The target was ribonuclease P protein component 4 from Methanomassiliicoccales.

Target sequence: MAKRRVTKKAASRIAEERMSALAEMSKTAARNGMDERAVRYVFIARMISQKTRTPMPEGFRFCKKCNTPFIPGRNCRVRLSGGRIVTTCERCNSVKRMPYSVER

Starting antibody Fv, numbered sequentially along each chain: VH: EVKLEESGGGLVQAGGSMKLSCVASGFTFSSYEINWVRQSPEKGLEWVAEIGDKGDGSATHYAESVKGRFSISRDDSRSTVYLQMNNLRAEDTGIYYCTRDDYSGGRLKGYWGQGTSVTVSS VL: DIVLTQSPASLAVSPGQRATISCRPSESLDLPEYAQFNWFQQKPGQPPKLLIYAADTLASGVPARFTGSGSGTDFSLNIHPMEEDDIAMYFCQQEAIYSRTFGGGTKLEIK

Here is the predicted structure of the unmutated complex.
């Protein structure tokens, strides 16, 4: 019996649903202190995103270096320094700097 | 360099007990889940047990075939995972590996020790 | 649990030719489950080594002559061109949370 390919539209919808679930699971894991599990869920979501060319869920913030889902005040810190927004991932110490004016 | 070194295997009579150790180095041990996987000619590769990281409360999970007989534990101060094996059966014979996966980069990395051999005689 | 059926159990391939190893899960591995499908290589006297993850993504240091493909209930590992260094056992693996299973293995030799 020949296999049927999932249509491009159906595959994209399935990918969006799975990635949204993984993003929520990752944040729940991080809030409960389950950091490696949280990182694993983000990694899986990114793999799905890459393979299906489906963007990560809108508004989902995470460390691109170590895959920590950001929970403000818990696993990252955000501060203003020298006219820049500085976000530091507390799991891997990766730092991202954004100029103030870029956001407009 | 990440290293995992298993020890404590050997020959043991059926119904007996044995404790395996896995000493880790080269990474922040308390931040990672550790697994035991065994290998035999008859059953091939078989996952045995996992113990979560410190943040996970070091939660444990076991394969159905070993539940109630095996106990995984960790000592983060010594960077060591243990597998206590009780009421051993012939089918527990194999090479036991400790393993760790790293999902924190852009590529999945898997780390395996060299394994320690366990032979359960009848 | 998901059973992974590998075929063939043993395969001999001439140097420079193509080796193909099949792995069939007992249940369909759709997203995200297919993202948790891996291949391992095990050379004599060594532990298994991750070769391919997420069905088709090469692990670090793995040469491009290895190719993973497939989805659902049909996955394959392709090696082309076959080299003497590729003599090994090959295992497929799937992993879901708290459940991991491996295929029975394929012994690859030089013809």
């Amino acid at each position: 019996m020949a296999k049927r390919r999932v249509t491009k539209k159906a595959a994209s919808r399935i990918a969006e649903e799975r990635m949204s679930a993984l993003a929520e699971m990752s944040k729940t894991a991080a809030r409960n202190g389950m950091d490696e599990r949280a990182v694993r869920y983000v990694f899986i979501a990114r793999m799905i995103s890459q393979k299906t060319r489906t963007p990560m869920p809108e508004g989902f913030r995470f460390c691109k270096k170590c895959n920590t889902p950001f929970i403000p005040g818990r696993n990252c810190r955000v501060r203003l320094s020298g006219g820049r927004i500085v976000t530091t991932c507390e799991r891997c110490n990766s730092v991202k700097r954004m100029p103030y004016s870029v956001e407009r | 360099e990440v290293k995992l070194e298993e020890s404590g295997g050997g020959l043991v009579q059926a119904g007996g007990s044995m404790k395996l150790s896995c000493v880790a180095s080269g990474f922040t041990f308390s931040s990672y889940e550790i697994n035991w996987v065994r290998q035999s000619p008859e059953k091939g590769l078989e996952w045995v047990a996992e113990i979560g990281d410190k943040g996970d409360g070091s939660a444990t999970h076991y394969a159905e075939s070993v539940k109630g007989r095996f106990s995984i534990s960790r000592d983060d101060s010594r960077s060591t995972v243990y597998l206590q094996m009780n009421n051993l059966r012939a089918e527990d014979t194999g090479i036991y590996y400790c393993t760790r996966d790293d999902y924190s980069g852009g590529r999945l990395k898997g780390y395996w020790g060299q394994g320690t051999s366990v032979t359960v005689s009848s | 649990d998901i059973v992974l059926t590998q075929s063939p159990a043993s395969l001999a391939v001439s140097p420079g030719q193509r080796a193909t190893i099949s792995c069939r899960p007992s249940e369909s591995l759709d997203l995200p489950e297919y993202a948790q499908f891996n291949w391992f290589q095990q050379k004599p006297g060594q532990p298994p080594k991750l070769l391919i993850y997420a069905a088709d993504t090469l692990a670090s240091g793995v040469p491009a002559r290895f190719t993973g493909s497939g989805s659902g209930t049909d996955f394959s590992l392709n090696i082309h061109p076959m080299e003497e260094d590729d003599i090994a056992m090959y295992f497929c693996q799937q992993e879901a949370i708290y459940s991991r299973t491996f295929g029975g293995g394929t012994k690859l030799e030089i013809k």

All structures and binding changes described here were predicted by computer, and none was measured in a laboratory.

The first candidate changed heavy-chain serine 104 to tryptophan, in CDR-H3, where the serine lay against the target's Cys66. Relative to the starting design, the mutation was predicted to be detrimental to binding. No reliable pose emerged, perhaps because the large indole could not fit beside that target loop.

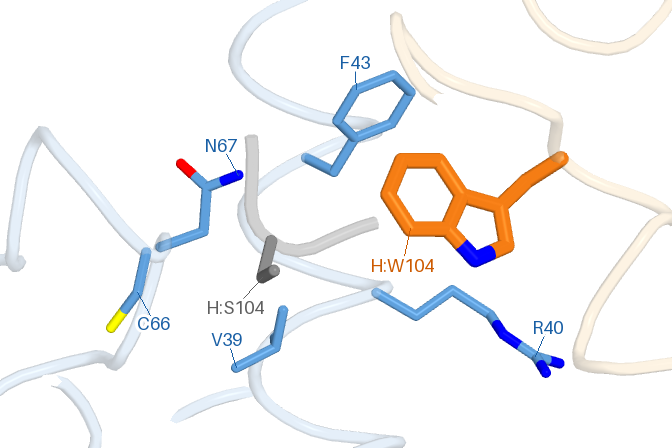
Heavy-chain serine 104 to tryptophan, overlaid on the earlier pose near the target's Cys66 and Asn67, with the old side chain gray, the new one orange and target residues blue. In every panel, a dashed line is a polar contact in that particular model; the description keeps to bonds found in a majority of the models.

Light-chain alanine 54 to glutamine altered a CDR-L2 residue whose backbone hydrogen-bonded to the target's Lys51. The predicted consequence for complex formation was a loss. The binder could not be placed with confidence, suggesting that the original pose left little room for a longer side chain.

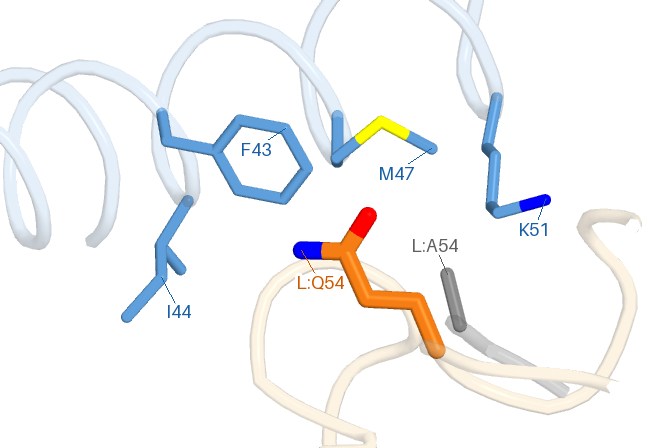
Light-chain alanine 54 to glutamine, overlaid on the earlier pose near the target's Met47 and Lys51.

Next came heavy-chain serine 31 to threonine and aspartate 101 to glutamate. Both old residues grazed the target's Glu36, and the serine also brushed its Arg91. Carrying the pair, the binder formed a weaker predicted interaction than the starting design. Its placement was uncertain, and such marginal contacts did not explain why.

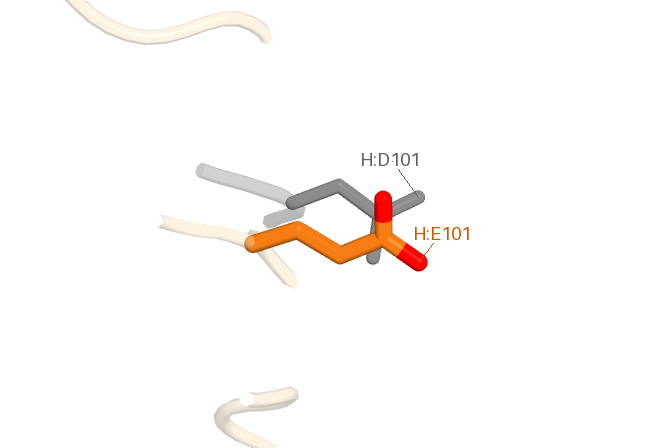
Heavy-chain aspartate 101 to glutamate, overlaid on the earlier pose, with no target residue close enough to draw.

Another candidate combined heavy-chain tyrosine 103 to threonine with light-chain tyrosine 34 to aspartate and alanine 54 to glutamate. Tyr103 rested on the target's Arg40 and Phe43, with a backbone hydrogen bond to Asn67, while both light-chain residues met the target's Lys51. In predicted binding, this candidate was inferior to the starting design. It had no dependable pose. Removing two aromatic rings may have cost packing, though no single mutation could be blamed.

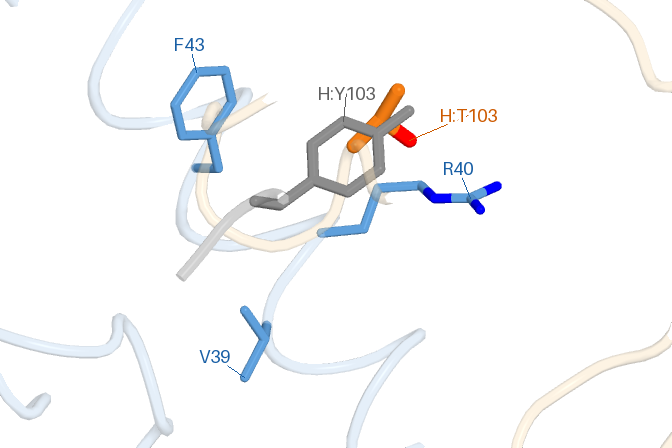
Heavy-chain tyrosine 103 to threonine, overlaid on the earlier pose near the target's Val39, Arg40 and Phe43.

Heavy-chain glutamate 33 to leucine and glycine 52 to aspartate were tried with light-chain tyrosine 98 to glutamate. Glu33 formed a salt bridge with the target's Arg40, Gly52 had no lasting contact, and Tyr98 skimmed the target's Arg37. Predicted binding moved upward, and this became the working design. Leu33 now lay against the target's Glu36, and Asp52 packed against its Met34 and paired with Arg37, while Glu98 made no consistent contact. The new packing and salt bridge plausibly outweighed the lost bridge, but the credit belonged to the set.

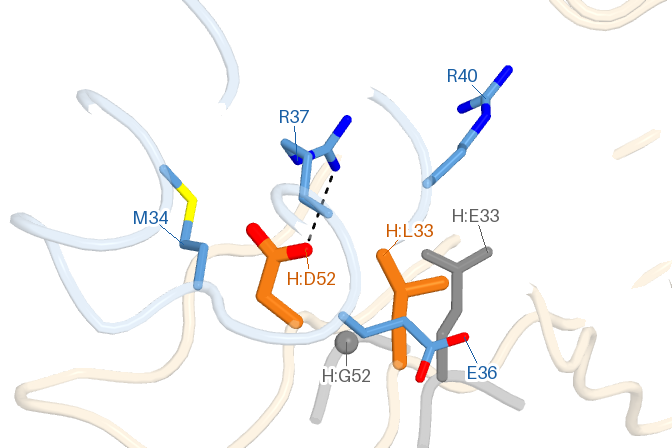
Heavy-chain glutamate 33 to leucine and glycine 52 to aspartate, with the target's Met34, Glu36, Arg37 and Arg40.

Heavy-chain leucine 33 to glutamate, a reversion, was then joined by heavy-chain tyrosine 103 to tryptophan and light-chain alanine 54 to valine. The old residues respectively touched the target's Glu36, covered its Val39, Arg40 and Phe43, and grazed its Met47 and Lys51. The combination was likely neutral for binding, and the working design stayed. The pose differed, however: Trp103 met the target's Lys8, Thr52 and Arg53, and Val54 met its Lys9 and Ala10. The tie therefore said little about tolerance in the original pose.

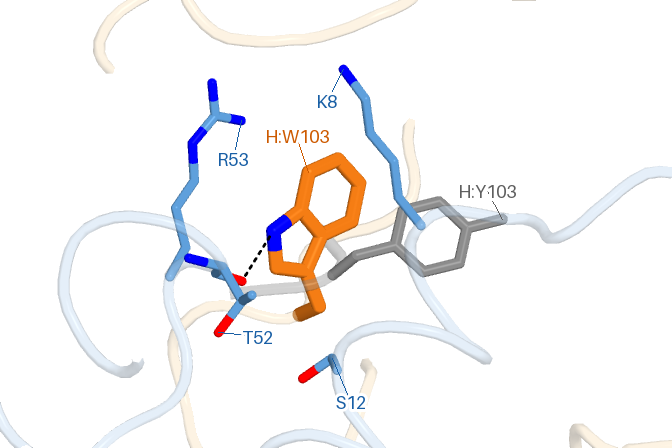
Heavy-chain tyrosine 103 to tryptophan, with the old binder overlaid on the new pose near the target's Lys8, Thr52 and Arg53.

Heavy-chain aspartate 53 to asparagine was paired with light-chain proline 32 to phenylalanine. Asp53 hydrogen-bonded to the backbone of the target's Asp35, close to its negative side chain, and Pro32 contacted the target's Ile14, Arg18 and Ile48. The computed effect on complex formation was a gain, and both mutations were kept. Asn53 retained the hydrogen bond without the like charge, and Phe32 lay against the target's Arg18 and Leu22. Either reduced repulsion or the larger nonpolar surface could have helped.

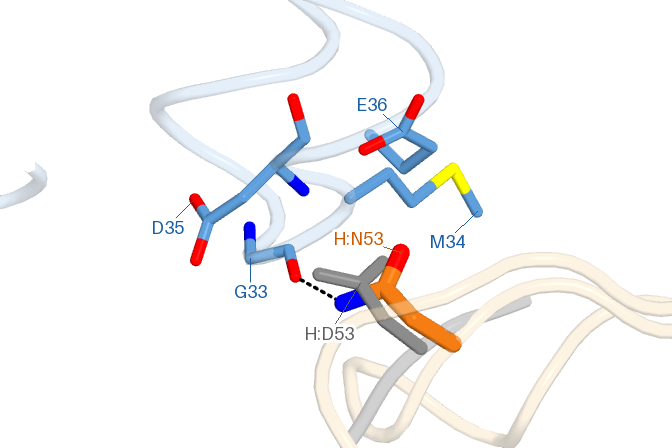
Heavy-chain aspartate 53 to asparagine, beside the target's Met34, Asp35 and Glu36.

The next candidate carried heavy-chain glycine 55 to arginine and tyrosine 103 to arginine, plus light-chain alanine 35 to phenylalanine. Gly55 brushed the target's Gly33, Tyr103 still covered its Val39, Arg40 and Phe43, and Ala35 skimmed its Ile44, Met47 and Ile48. The modelled interaction was far weaker than the working design's. No convincing pose remained. Positive charge beside the target's Arg40, or crowding at the two small residues, may have been responsible.

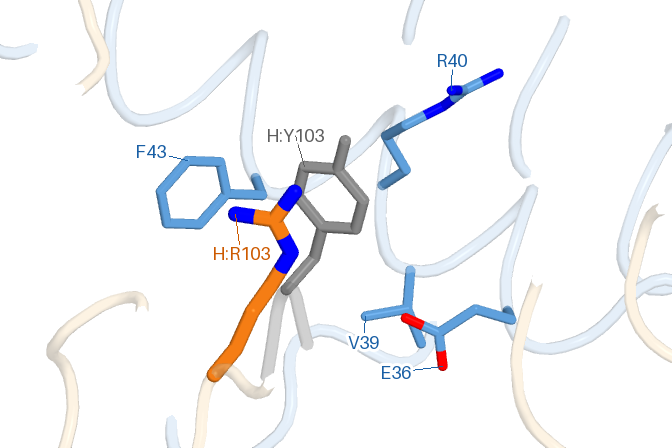
Heavy-chain tyrosine 103 to arginine, overlaid on the earlier pose near the target's Val39, Arg40 and Phe43.

Heavy-chain aspartate 102 to asparagine came with light-chain aspartate 56 to histidine and arginine 100 to phenylalanine. Asp102 had no regular target contact, Asp56 formed a salt bridge with the target's Lys51, and Arg100 sat near the like-charged target Arg40. In expected binding, the candidate was far inferior to the working design. Its pose was unresolved. Losing the salt bridge may have outweighed any relief from repulsion.

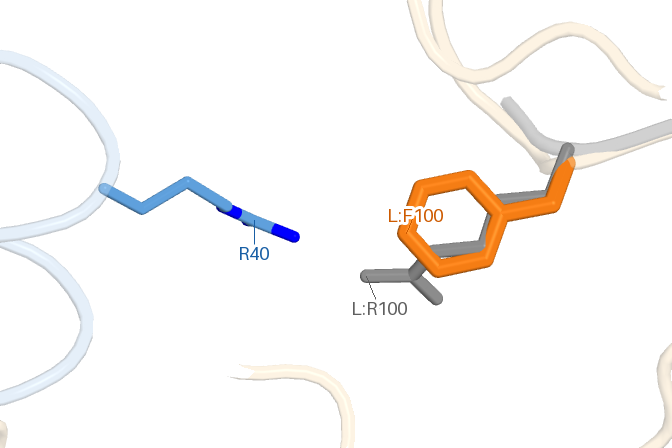
Light-chain arginine 100 to phenylalanine, overlaid on the earlier pose near the target's Arg40.

Light-chain isoleucine 97 to leucine altered a CDR-L3 residue nestled against the target's Met25 and Tyr41. Predicted binding went sharply downward. No trustworthy pose was found. Since these side chains are isomers, the site probably depended on shape as well as hydrophobicity.

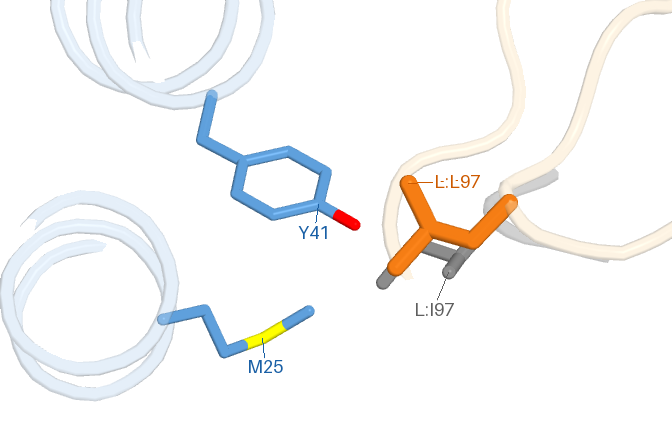
Light-chain isoleucine 97 to leucine, with the target's Met25 and Tyr41.

Heavy-chain tyrosine 32 to lysine replaced a CDR-H1 ring that lay on the target's Glu36. It was predicted to benefit binding and was carried forward. Lys32 ended up near the target's Arg91, a like-charge pairing that could not explain the gain. The benefit may have been indirect: heavy-chain Arg100 gained a salt bridge to the target's Glu36, and heavy-chain Asp52 gained packing on that residue and a hydrogen bond to the backbone of Arg37.

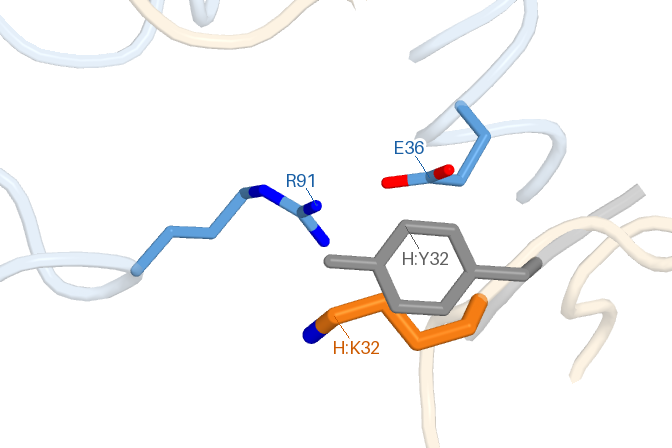
Heavy-chain tyrosine 32 to lysine, with the target's Glu36 and Arg91.

Light-chain tyrosine 53 to aspartate was combined with light-chain isoleucine 97 to tyrosine. Tyr53, a framework residue, covered the target's Phe43 and Met47, and Ile97 still met its Met25 and Tyr41. The predicted consequence was a large loss of binding. The complex had no reliable arrangement, possibly because one nonpolar patch received a charge and the other an oversized ring.

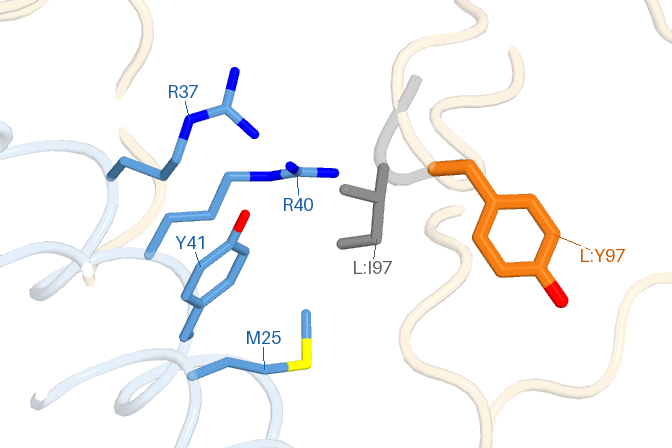
Light-chain isoleucine 97 to tyrosine, overlaid on the earlier pose near the target's Met25 and Tyr41.

Heavy-chain leucine 108 to phenylalanine and light-chain tyrosine 53 to phenylalanine changed two residues that both contacted the target's Phe43. Carrying them, the binder formed a far weaker computed interaction than the working design. It could not be positioned reliably. Extra bulk at 108 or the missing hydroxyl at 53 might have disturbed a close fit.

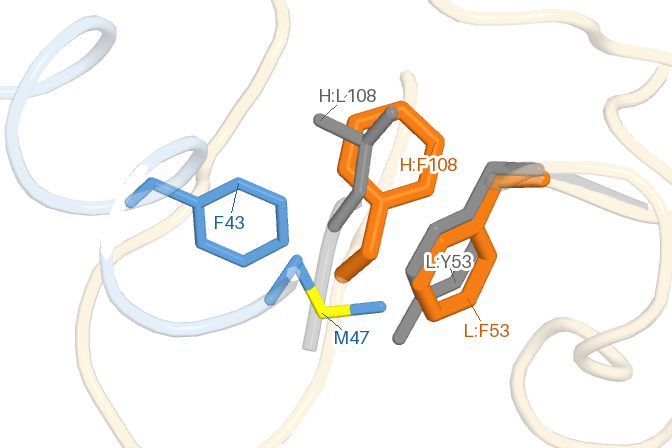
Light-chain tyrosine 53 to phenylalanine and heavy-chain leucine 108 to phenylalanine, overlaid on the earlier pose near the target's Phe43 and Met47.

Light-chain tyrosine 34 to phenylalanine removed the hydroxyl from a CDR-L1 ring that by then lay against the target's Arg18, Leu22 and Met25. In predicted binding, the candidate was on par with the working design, which was retained. Phe34 contacted the target's Lys51 instead, suggesting an adaptable ring with a dispensable hydroxyl.

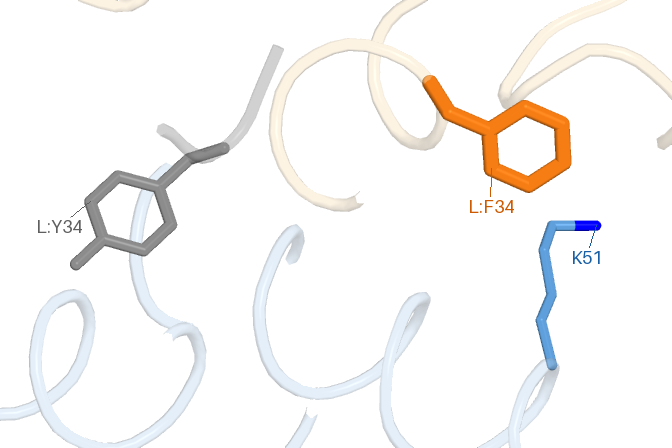
Light-chain tyrosine 34 to phenylalanine, with the old binder overlaid on the new pose near the target's Lys51.

Heavy-chain arginine 107 to leucine changed a CDR-H3 residue that only grazed the target's Phe43. Modelled binding fell steeply. Leu107 touched Phe43 just as lightly, but heavy-chain Arg100 lost its salt bridge to the target's Glu36, and heavy-chain Gly105 lost its backbone hydrogen bond to the target's Lys65. The arginine may have supported the loop's shape.

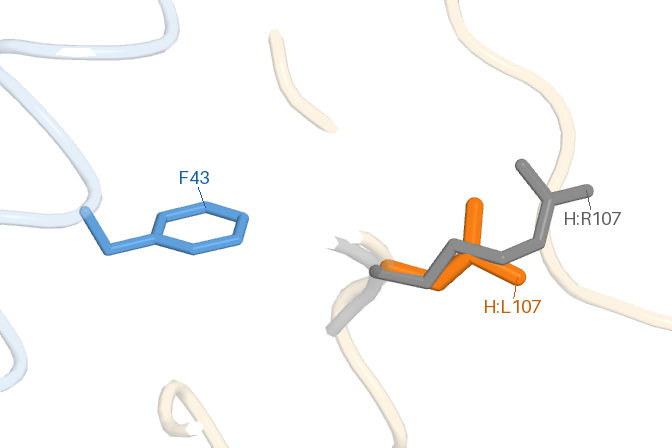
Heavy-chain arginine 107 to leucine, with the target's Phe43.

Heavy-chain glycine 106 to tyrosine altered the neighboring residue, which also just brushed the target's Phe43. The mutation was predicted to be beneficial and was kept. Tyr106 packed against the target's Arg46, Met47 and Gln50. Covering this additional helix surface apparently outweighed losing the heavy-chain contacts of Arg100 with the target's Glu36 and Ser104 with its Cys66.

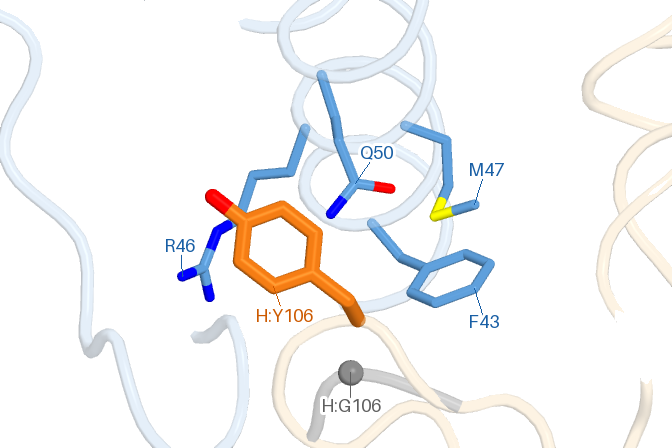
Heavy-chain glycine 106 to tyrosine, with the target's Phe43, Arg46, Met47 and Gln50.

That candidate was the best overall, with a confidently modelled interface and far better predicted binding than the start. It carried heavy-chain Lys32, Leu33, Asp52, Asn53 and Tyr106, and light-chain Phe32 and Glu98.

Final design: VH: EVKLEESGGGLVQAGGSMKLSCVASGFTFSSKLINWVRQSPEKGLEWVAEIDNKGDGSATHYAESVKGRFSISRDDSRSTVYLQMNNLRAEDTGIYYCTRDDYSGYRLKGYWGQGTSVTVSS VL: DIVLTQSPASLAVSPGQRATISCRPSESLDLFEYAQFNWFQQKPGQPPKLLIYAADTLASGVPARFTGSGSGTDFSLNIHPMEEDDIAMYFCQQEAIESRTFGGGTKLEIK

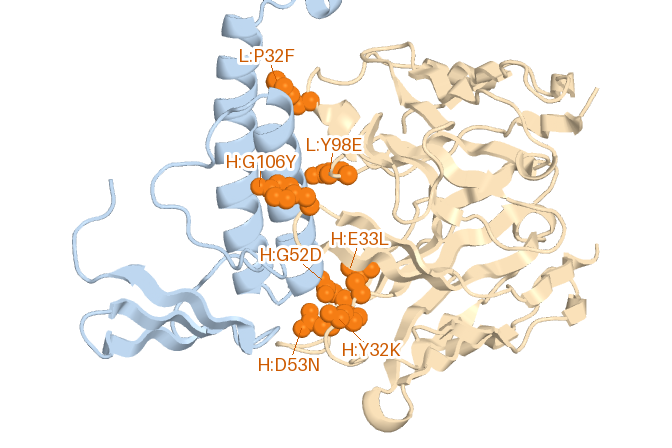
The whole final complex, with the target pale blue, the binder pale orange and side chains that differ from the start as orange spheres.

The predictions favored aromatic and aliphatic cover along the target helix from Val39 to Gln50, supplied by heavy-chain Tyr103, Tyr106 and Leu108 and light-chain Tyr53. They also favored isoleucine at light-chain 97 against the target's Met25 and Tyr41. Light-chain Phe32 added nonpolar contact, finally settling by the target's Ala11, Ile14, Ala15, Ile48 and Thr52.

Around this core, the favored design met the target's positive charges with acids: heavy-chain Glu50 at Arg37, and light-chain Asp30, Asp56 and Glu95 at Arg18, Lys51 and Arg40, respectively. The target's Met34 to Arg37 stretch suited heavy-chain Leu33 for packing, Asp52 for backbone hydrogen bonds, and neutral Asn53 beside Asp35, though each arrived with other mutations.

The predictions argued against tryptophan at heavy-chain 104, glutamine at light-chain 54, and leucine at either heavy-chain 107 or light-chain 97. Combinations that removed the ring at heavy-chain 103, the acid at light-chain 56 or the tyrosine at light-chain 53 also fared poorly. Added bulk was favored where it could reach uncovered target surface, as at heavy-chain 106.